Designing a nanobody against a bacterial PTS EIIA domain

A histidine on a strand, flanked by loops and helices, is the landmark of this site. It belongs to the target, a bacterial PTS EIIA type-2 domain-containing protein, and the binder is a nanobody. Nothing here is measured: the structures are predicted, and each outcome comes from comparing modelled interfaces.

Target sequence: MSMDLAKLLGEKRIISEMRSSSNQEAIKELINHLCENNFLPLEKKSETIRDLIKREDKTTTGIGSGVAIPHVNSDAVDSTLMIFGRSLEGIDFESIDNNPVNFVVLFLIPKCNDNKHLQTLATIARFFTKGDIRERLLNATSNTDILKVIETHNN

Starting nanobody: EVQLQASGGGLVQAGGSLRLSCAASGSNFIILVWAWYRQSPGKERELVAKSSFDRKEYADSVKGRFTISNDAAKNTVDLQMNSLKPEDTAVYYCNAYLWSVTRDEVSIDEVWGQGTQVTVSS

Co-folded model of the target and the binder:
């Protein structure tokens, strides 16, 4: 796994307590946050949300262990753009294990992707499913604390 | 396109053992979750075992008798079935959630294998 996971997120691409209760709401909440913080142009907002929901409707990205990984290829990014959201109450992603999702890791992936970093994306997703990481993330009290959990384990 | 091929089924006496295997074939994919399901006549398909990352899950009816394992290098999953009972008679299906890349597009797909019959005689 890349040791730069904490840099990929940054404090401004973390929502420490999401308000959403469904997969579609969660996607909208995360994309709105990216737009509000100038990571995604407002003119791309509706298209990005639509594409993510369309992708999610095909096959859930709730892969189990309280993790969902909504993602789409997008012309709006030059490099992978990631945002993390935590929900202590849990979000219904229609996950494959029928459990609510506490960690939503959303990826916008450039269409001109010539690398084989699929393994890296899978490793990032796996990181959030580990029991000790999950416990620490659920107990974190701020975006800074969340980043510290990610930084400490990524080393 | 990724395809799953299950094998290893057959007829076995009660108390015996069988090992099912499932292989994924195709290009540019990573298996995220493996599962085995089974379906008896007149019943709904039910989860038997699931392997997701570092966690394994078993149906109560098979716990302690069945073991799921996978080999990431070969893209295979096995189900070791010990102490088989007539109630274990069913068609067994392998299932996978996988990440794949086609035309530089990343997606998650759910794929099912063809069923393999397991019959346990008294």
């Amino acid at each position: 796994m890349s040791m730069d996971l904490a840099k990929l997120l940054g404090e401004k691409r973390i929502i420490s307590e999401m308000r959403s209760s469904s997969n579609q709401e969660a996607i909208k909440e995360l994309i709105n946050h990216l737009c509000e913080n100038n990571f995604l142009p407002l003119e791309k907002k509706s298209e990005t949300i639509r594409d993510l929901i369309k992708r999610e409707d095909k096959t859930t990205t709730g892969i189990g262990s309280g993790v969902a990984i909504p993602h789409v290829n997008s012309d709006a990014v030059d490099s992978t753009l990631m945002i993390f959201g935590r929900s202590l109450e849990g979000i219904d992603f229609e996950s494959i294990d029928n459990n609510p999702v506490n960690f939503v890791v959303l990826f916008l992936i450039p269409k001109c992707n010539d690398n084989k970093h699929l393994q890296t994306l899978a490793t990032i997703a796996r990181f959030f499913t580990k029991g000790d990481i999950r416990e620490r993330l659920l107990n974190a009290t701020s975006n800074t604390d969340i980043l510290k959990v990610i930084e400490t384990h990524n080393n | 396109e990724v395809q799953l091929q299950a094998s290893g089924g057959g007829l076995v006496q009660a108390g015996g053992s069988l090992r099912l295997s499932c292989a994924a074939s195709g290009s540019n994919f990573i298996i995220l979750v493996w599962a085995w399901y089974r379906q008896s006549p007149g019943k709904e398909r039910e989860l038997v075992a699931k392997s997701s990352f570092d966690r394994k899950e078993y149906a109560d009816s098979v716990k302690g008798r069945f073991t799921i394992s996978n080999d990431a290098a070969k893209n295979t999953v096995d189900l070791q079935m010990n102490s088989l009972k007539p109630e274990d008679t069913a068609v067994y299906y392998c299932n996978a959630y996988l990440w794949s890349v086609t035309r530089d597009e990343v997606s998650i797909d759910e794929v099912w294998g063809q069923g393999t019959q397991v019959t346990v005689s008294s």

Numbering runs sequentially along each chain, without an antibody scheme. Swaps are always in the binder. Each trial is compared with the reference, the best design so far, which changes only when a variant beats it.

The first trial, F29V+W99Y, brings a large predicted loss. Binder W99 in CDR3 lies against the target's landmark H71, its I69 and the helix residues L118, L121, A122 and A125, while F29 in CDR1 only grazes L118. The variant cannot be placed reliably. A smaller, more polar tyrosine probably fills this hydrophobic pocket poorly, though F29V may contribute.

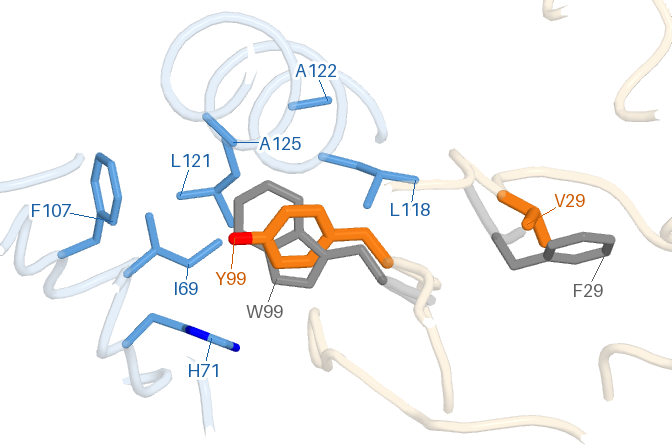
W99Y and F29V near target I69, H71, L118 and L121, with old side chains gray, new ones orange and target residues blue. The close-ups each come from a single predicted structure, whose polar contacts are dashed; some don't hold up in repeat predictions, and the text doesn't count them.

With V106L in CDR3, the nanobody is less likely to bind, by the model. Leucine keeps the backbone hydrogen bond to target N73 and the contact with H71, but trades I109 for L118. Both side chains are hydrophobic, so the compact shape of valine seems to fit better.

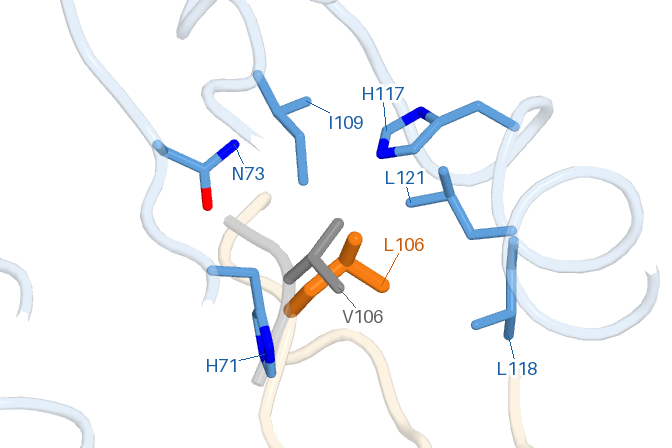
V106L among target H71, N73, I109 and L118.

Next comes I30R+V33Q+W99F+D104G, and the predicted loss is large. In CDR1, I30 rests on target L118, Q119 and A122, and V33 on I96. In CDR3, W99 fills its pocket and D104 touches N113. No dependable pose remains. Putting charged or polar groups on hydrophobic contacts while shrinking the central ring is plausibly costly, but the effects cannot be separated.

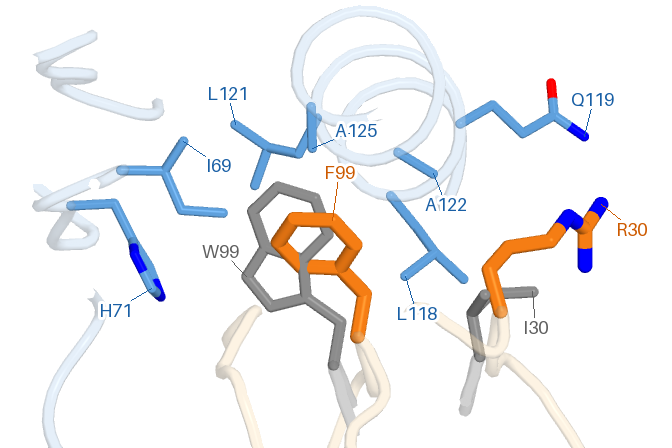
W99F and I30R beside target H71, L118, Q119 and A122.

E105N+S107D, both in CDR3, gives a predicted gain. Serine 107 only brushes the target's R55 and H71, whereas aspartate forms salt bridges with its R55 and K58 and a hydrogen bond to H71. Position 105 stays against N73. Elsewhere, binder N28 meets N115, while D104 loses N113 and I108 loses T61. An acid facing basic residues is the likeliest explanation, although the swaps are not tested singly. Both enter the reference.

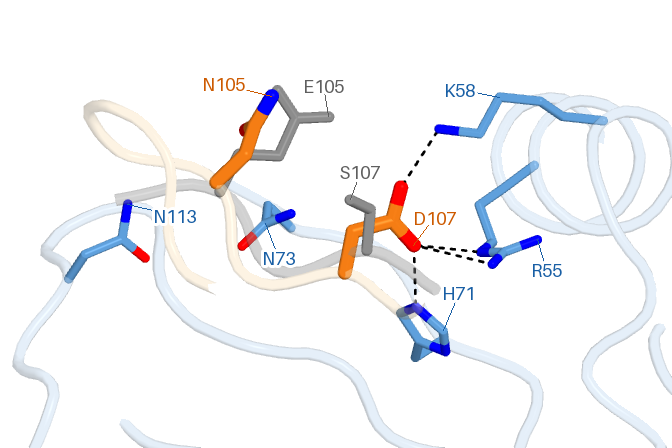
S107D and E105N with target R55, K58, H71 and N73.

For S52N+F53W+Y97E+D107S, the model predicts a large loss. In CDR2, S52 skims target I63 and S65, and F53 leans on R126 and T129. In CDR3, Y97 covers T59 and I96, and D107 holds the new salt bridges. The variant finds no convincing pose. Because the starting design docks with S107, that reversal is probably not the whole cause. A charge beside I96 or extra bulk at 53 may add to it.

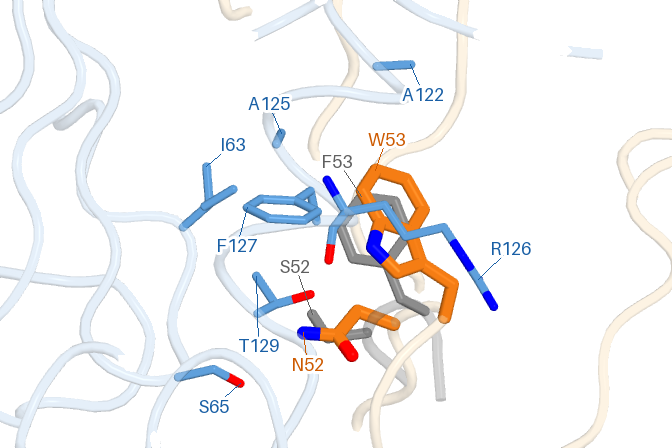
F53W and S52N laid onto the reference pose, near target I63, S65, R126 and T129.

S52G+T102S+R103Y+E110D leaves predicted binding essentially unchanged. Binder 102 and 103 in CDR3 have no lasting target contact before or after. Glycine gives up the faint contacts of S52, and D110, also in CDR3, just reaches target T59. Binder Y97 adds contacts with T60 and I63, to no net benefit. These peripheral positions appear tolerant, and the reference stays.

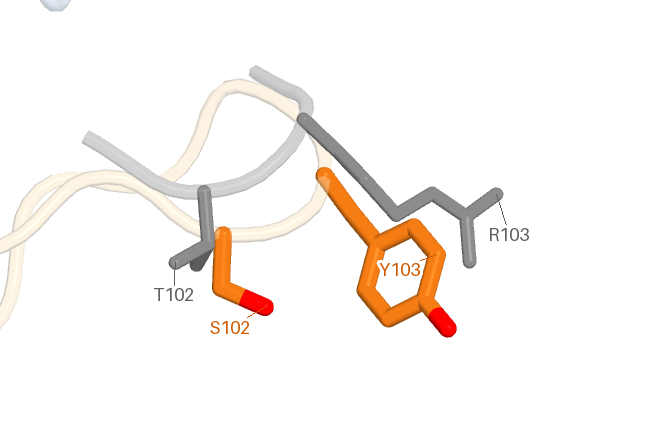
R103Y and T102S, with no target residue close enough to draw.

I30N+K50D makes binding far less likely, by the model. Binder I30 sits on target L118 and A122, and K50 in CDR2 donates a hydrogen bond to the I96 backbone. Asparagine is a poor match for a hydrophobic patch, and aspartate cannot donate that bond. Either could explain why the variant has no reliable placement.

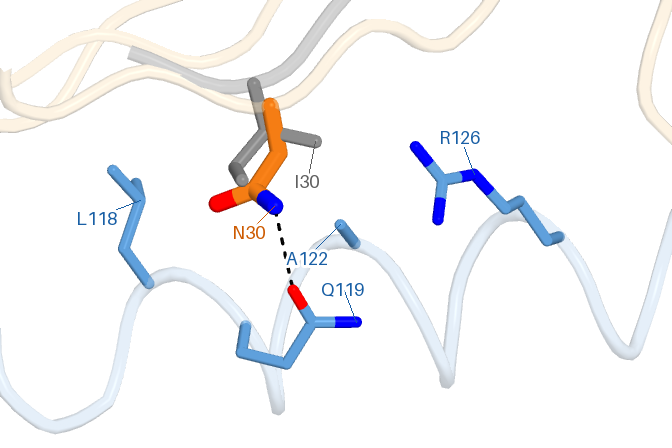
I30N near target L118, Q119 and A122.

The pair V33W+R55T produces a predicted loss. Tryptophan keeps the contact of V33 with target I96 and reaches I63 as well. In CDR2, the binder's own R55 lies against target S65, which threonine hardly reaches. The large ring may crowd the site, or the weakened S65 contact may outweigh what it adds.

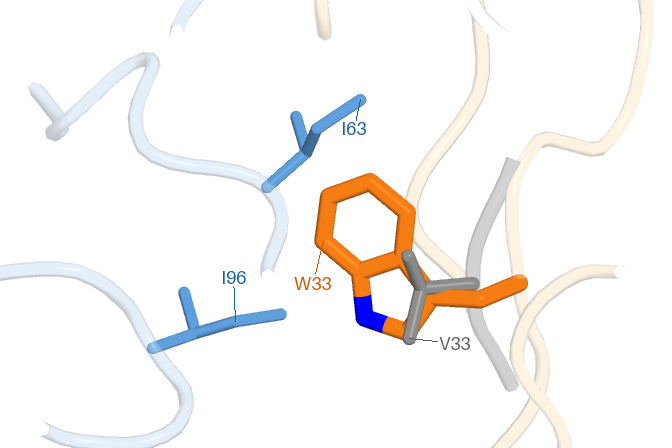
V33W against target I63 and I96.

A trial of F29K+I108S ends in a large predicted loss. Binder I108 in CDR3 nestles against target I69 and H71, with backbone hydrogen bonds to the target's R55 and H71, while F29 is marginal. The pose becomes uncertain. Serine could make the same backbone bonds, which points to the lost hydrophobic side chain, though lysine near L118 is also a suspect.

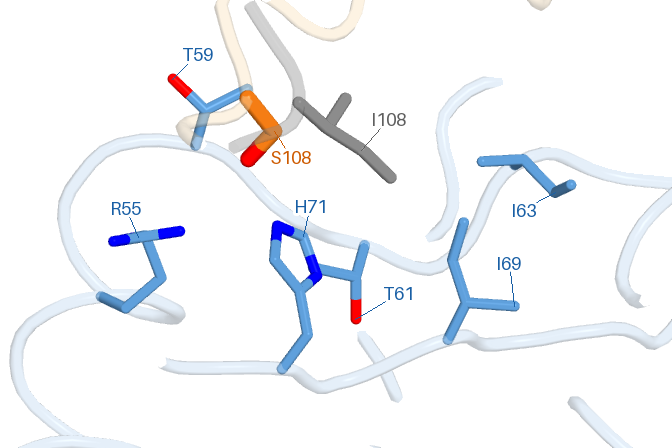
I108S among target R55, T61, I69 and H71.

The S52H+R55K+E57Y+W99F variant is less likely to bind, by the model. In CDR2, H52 lies on target G64 and S65 and hydrogen-bonds to S65 and the I63 backbone, far more than serine does. However, binder K55 loosens the S65 contact, and Y57 drops a faint one with D97. F99 stays in the pocket but no longer meets H71. These losses may mask a useful histidine.

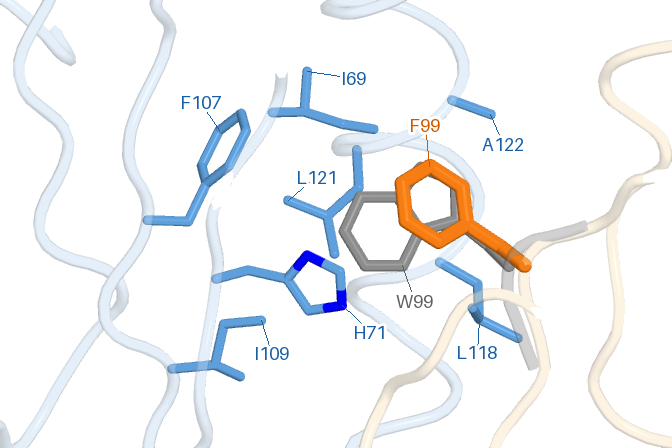
W99F surrounded by target I69, H71, L118, L121 and A122.

On its own, D54N in CDR2 causes a predicted loss. Aspartate forms a salt bridge with target R126, whereas asparagine only grazes K130. Binder I108 regains T61 without making up the difference. The two side chains are nearly the same shape, so the negative charge is probably what counts.

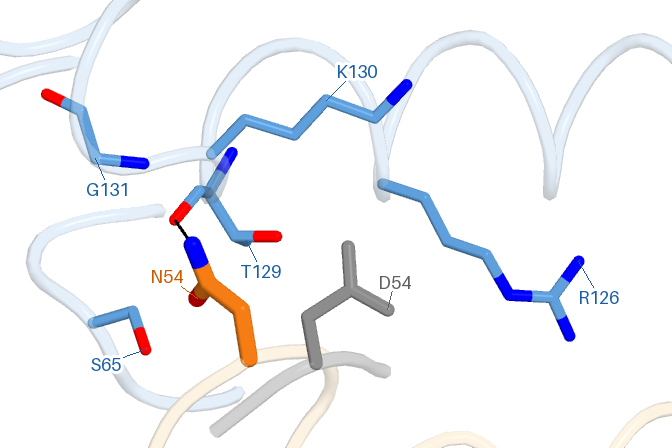
D54N near target R126, T129 and K130.

Y97R in CDR3 lowers predicted binding. Tyrosine covers target T59 and I96, but arginine scarcely touches I96 and the nanobody shifts. Binder L32 and W99 pick up I63, while N28 loses N115 and K50 loses its bond to the I96 backbone. The flat ring seems to seat the binder in a way that a flexible, charged chain cannot.

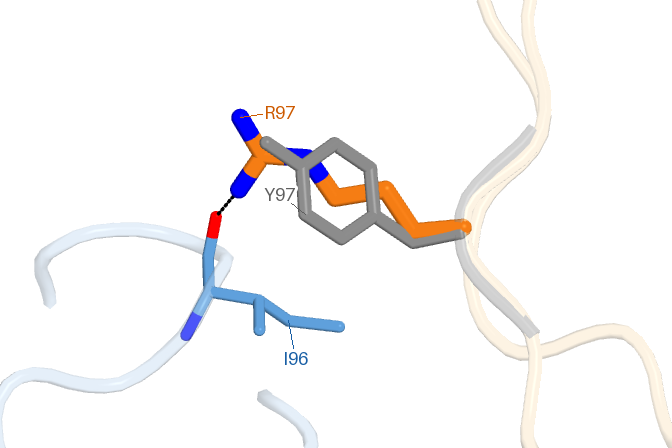
Y97R beside target I96, with the old binder laid onto the new pose.

With F29L+L32I+S52H+F53Y, binding becomes more likely, by the model. In CDR1, L29 remains at the fringe of target L118, and position 32 moves from A122 to I63. In CDR2, Y53 preserves the contacts with R126 and T129, while H52 again lies on G64 and hydrogen-bonds to S65 and the I63 backbone. Elsewhere, binder V106 trades I109 for L121, and W99 eases off H71. The histidine's bonds are an appealing explanation, but no swap is isolated. All four join the reference.

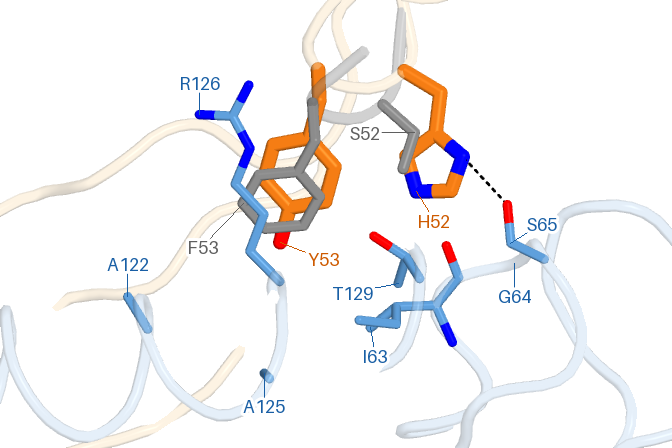
F53Y and S52H with target I63, G64, S65, R126 and T129.

E110N in CDR3 yields a predicted gain. Both side chains only brush target T59, and the one new contact is between binder Y97 and I63. That contact also appears in the neutral trial containing E110D, so contacts do not explain the result, and removing the charge may matter instead. N110 is carried forward.

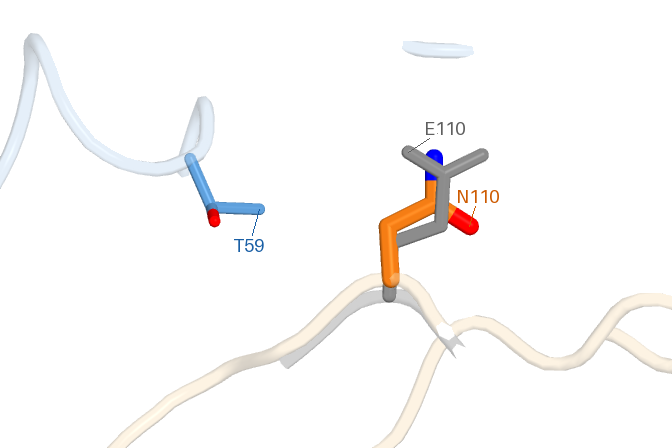
E110N next to target T59.

Y53F+Y97I+W99F+D104G results in a large predicted loss. Binder Y97 spans target T59, I63 and I96 and hydrogen-bonds to the T60 backbone, but isoleucine retains only I96. F99 again misses H71. F53 keeps R126 and adds A125, and position 104 stays peripheral. Nearby, binder V33 loses I96, N105 loses N73 and D107 loses its bond to H71, despite new bonds from H52 and V106. Shrinking both CDR3 aromatics is the most plausible cause.

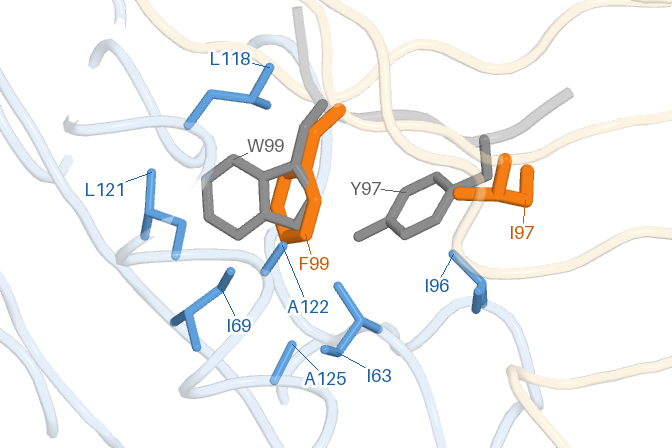
W99F and Y97I among target I63, I69, I96, L118 and L121.

The best design overall is therefore the reference carrying F29L+L32I+S52H+F53Y+E105N+S107D+E110N. It shows a large predicted gain over the start and has a confidently modelled interface.

Final nanobody: EVQLQASGGGLVQAGGSLRLSCAASGSNLIIIVWAWYRQSPGKERELVAKSHYDRKEYADSVKGRFTISNDAAKNTVDLQMNSLKPEDTAVYYCNAYLWSVTRDNVDIDNVWGQGTQVTVSS

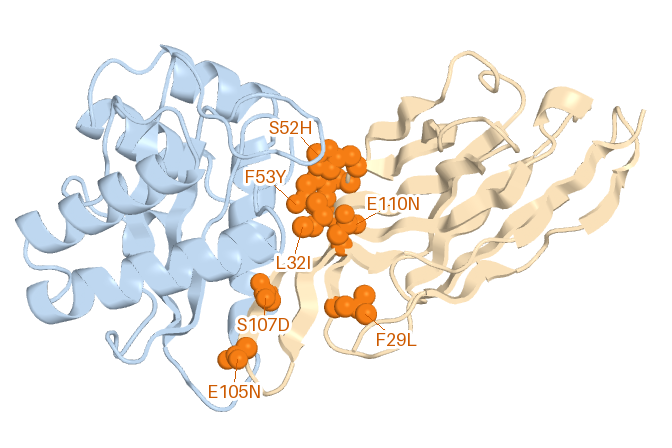
The final complex, with the target pale blue, the binder pale orange and side chains changed from the start as orange spheres.

Against this target, the predictions favor a hydrophobic center built on CDR3. Binder W99 fills the pocket formed by target I69, H71, L118, L121 and A122, and Y97 covers T59, I63 and I96. Around them, aliphatic side chains suit binder positions 30, 32, 33, 106 and 108, with valine preferred to leucine at 106.

At the rim, the predictions favor acids facing the target's basic residues: binder D54 opposite R126, and D107 opposite R55 and K58. Binder H52 supplies a hydrogen bond to the I63 backbone, an aromatic ring at 53 rests on R126, and asparagine is preferred to glutamate at 110.

The clearest things to avoid, by the model, are neutralizing D54, putting arginine at 97 and lengthening V106. Smaller rings at 99 and polar residues at 30 or 108 also accompany predicted losses every time, although they are only tested alongside other swaps.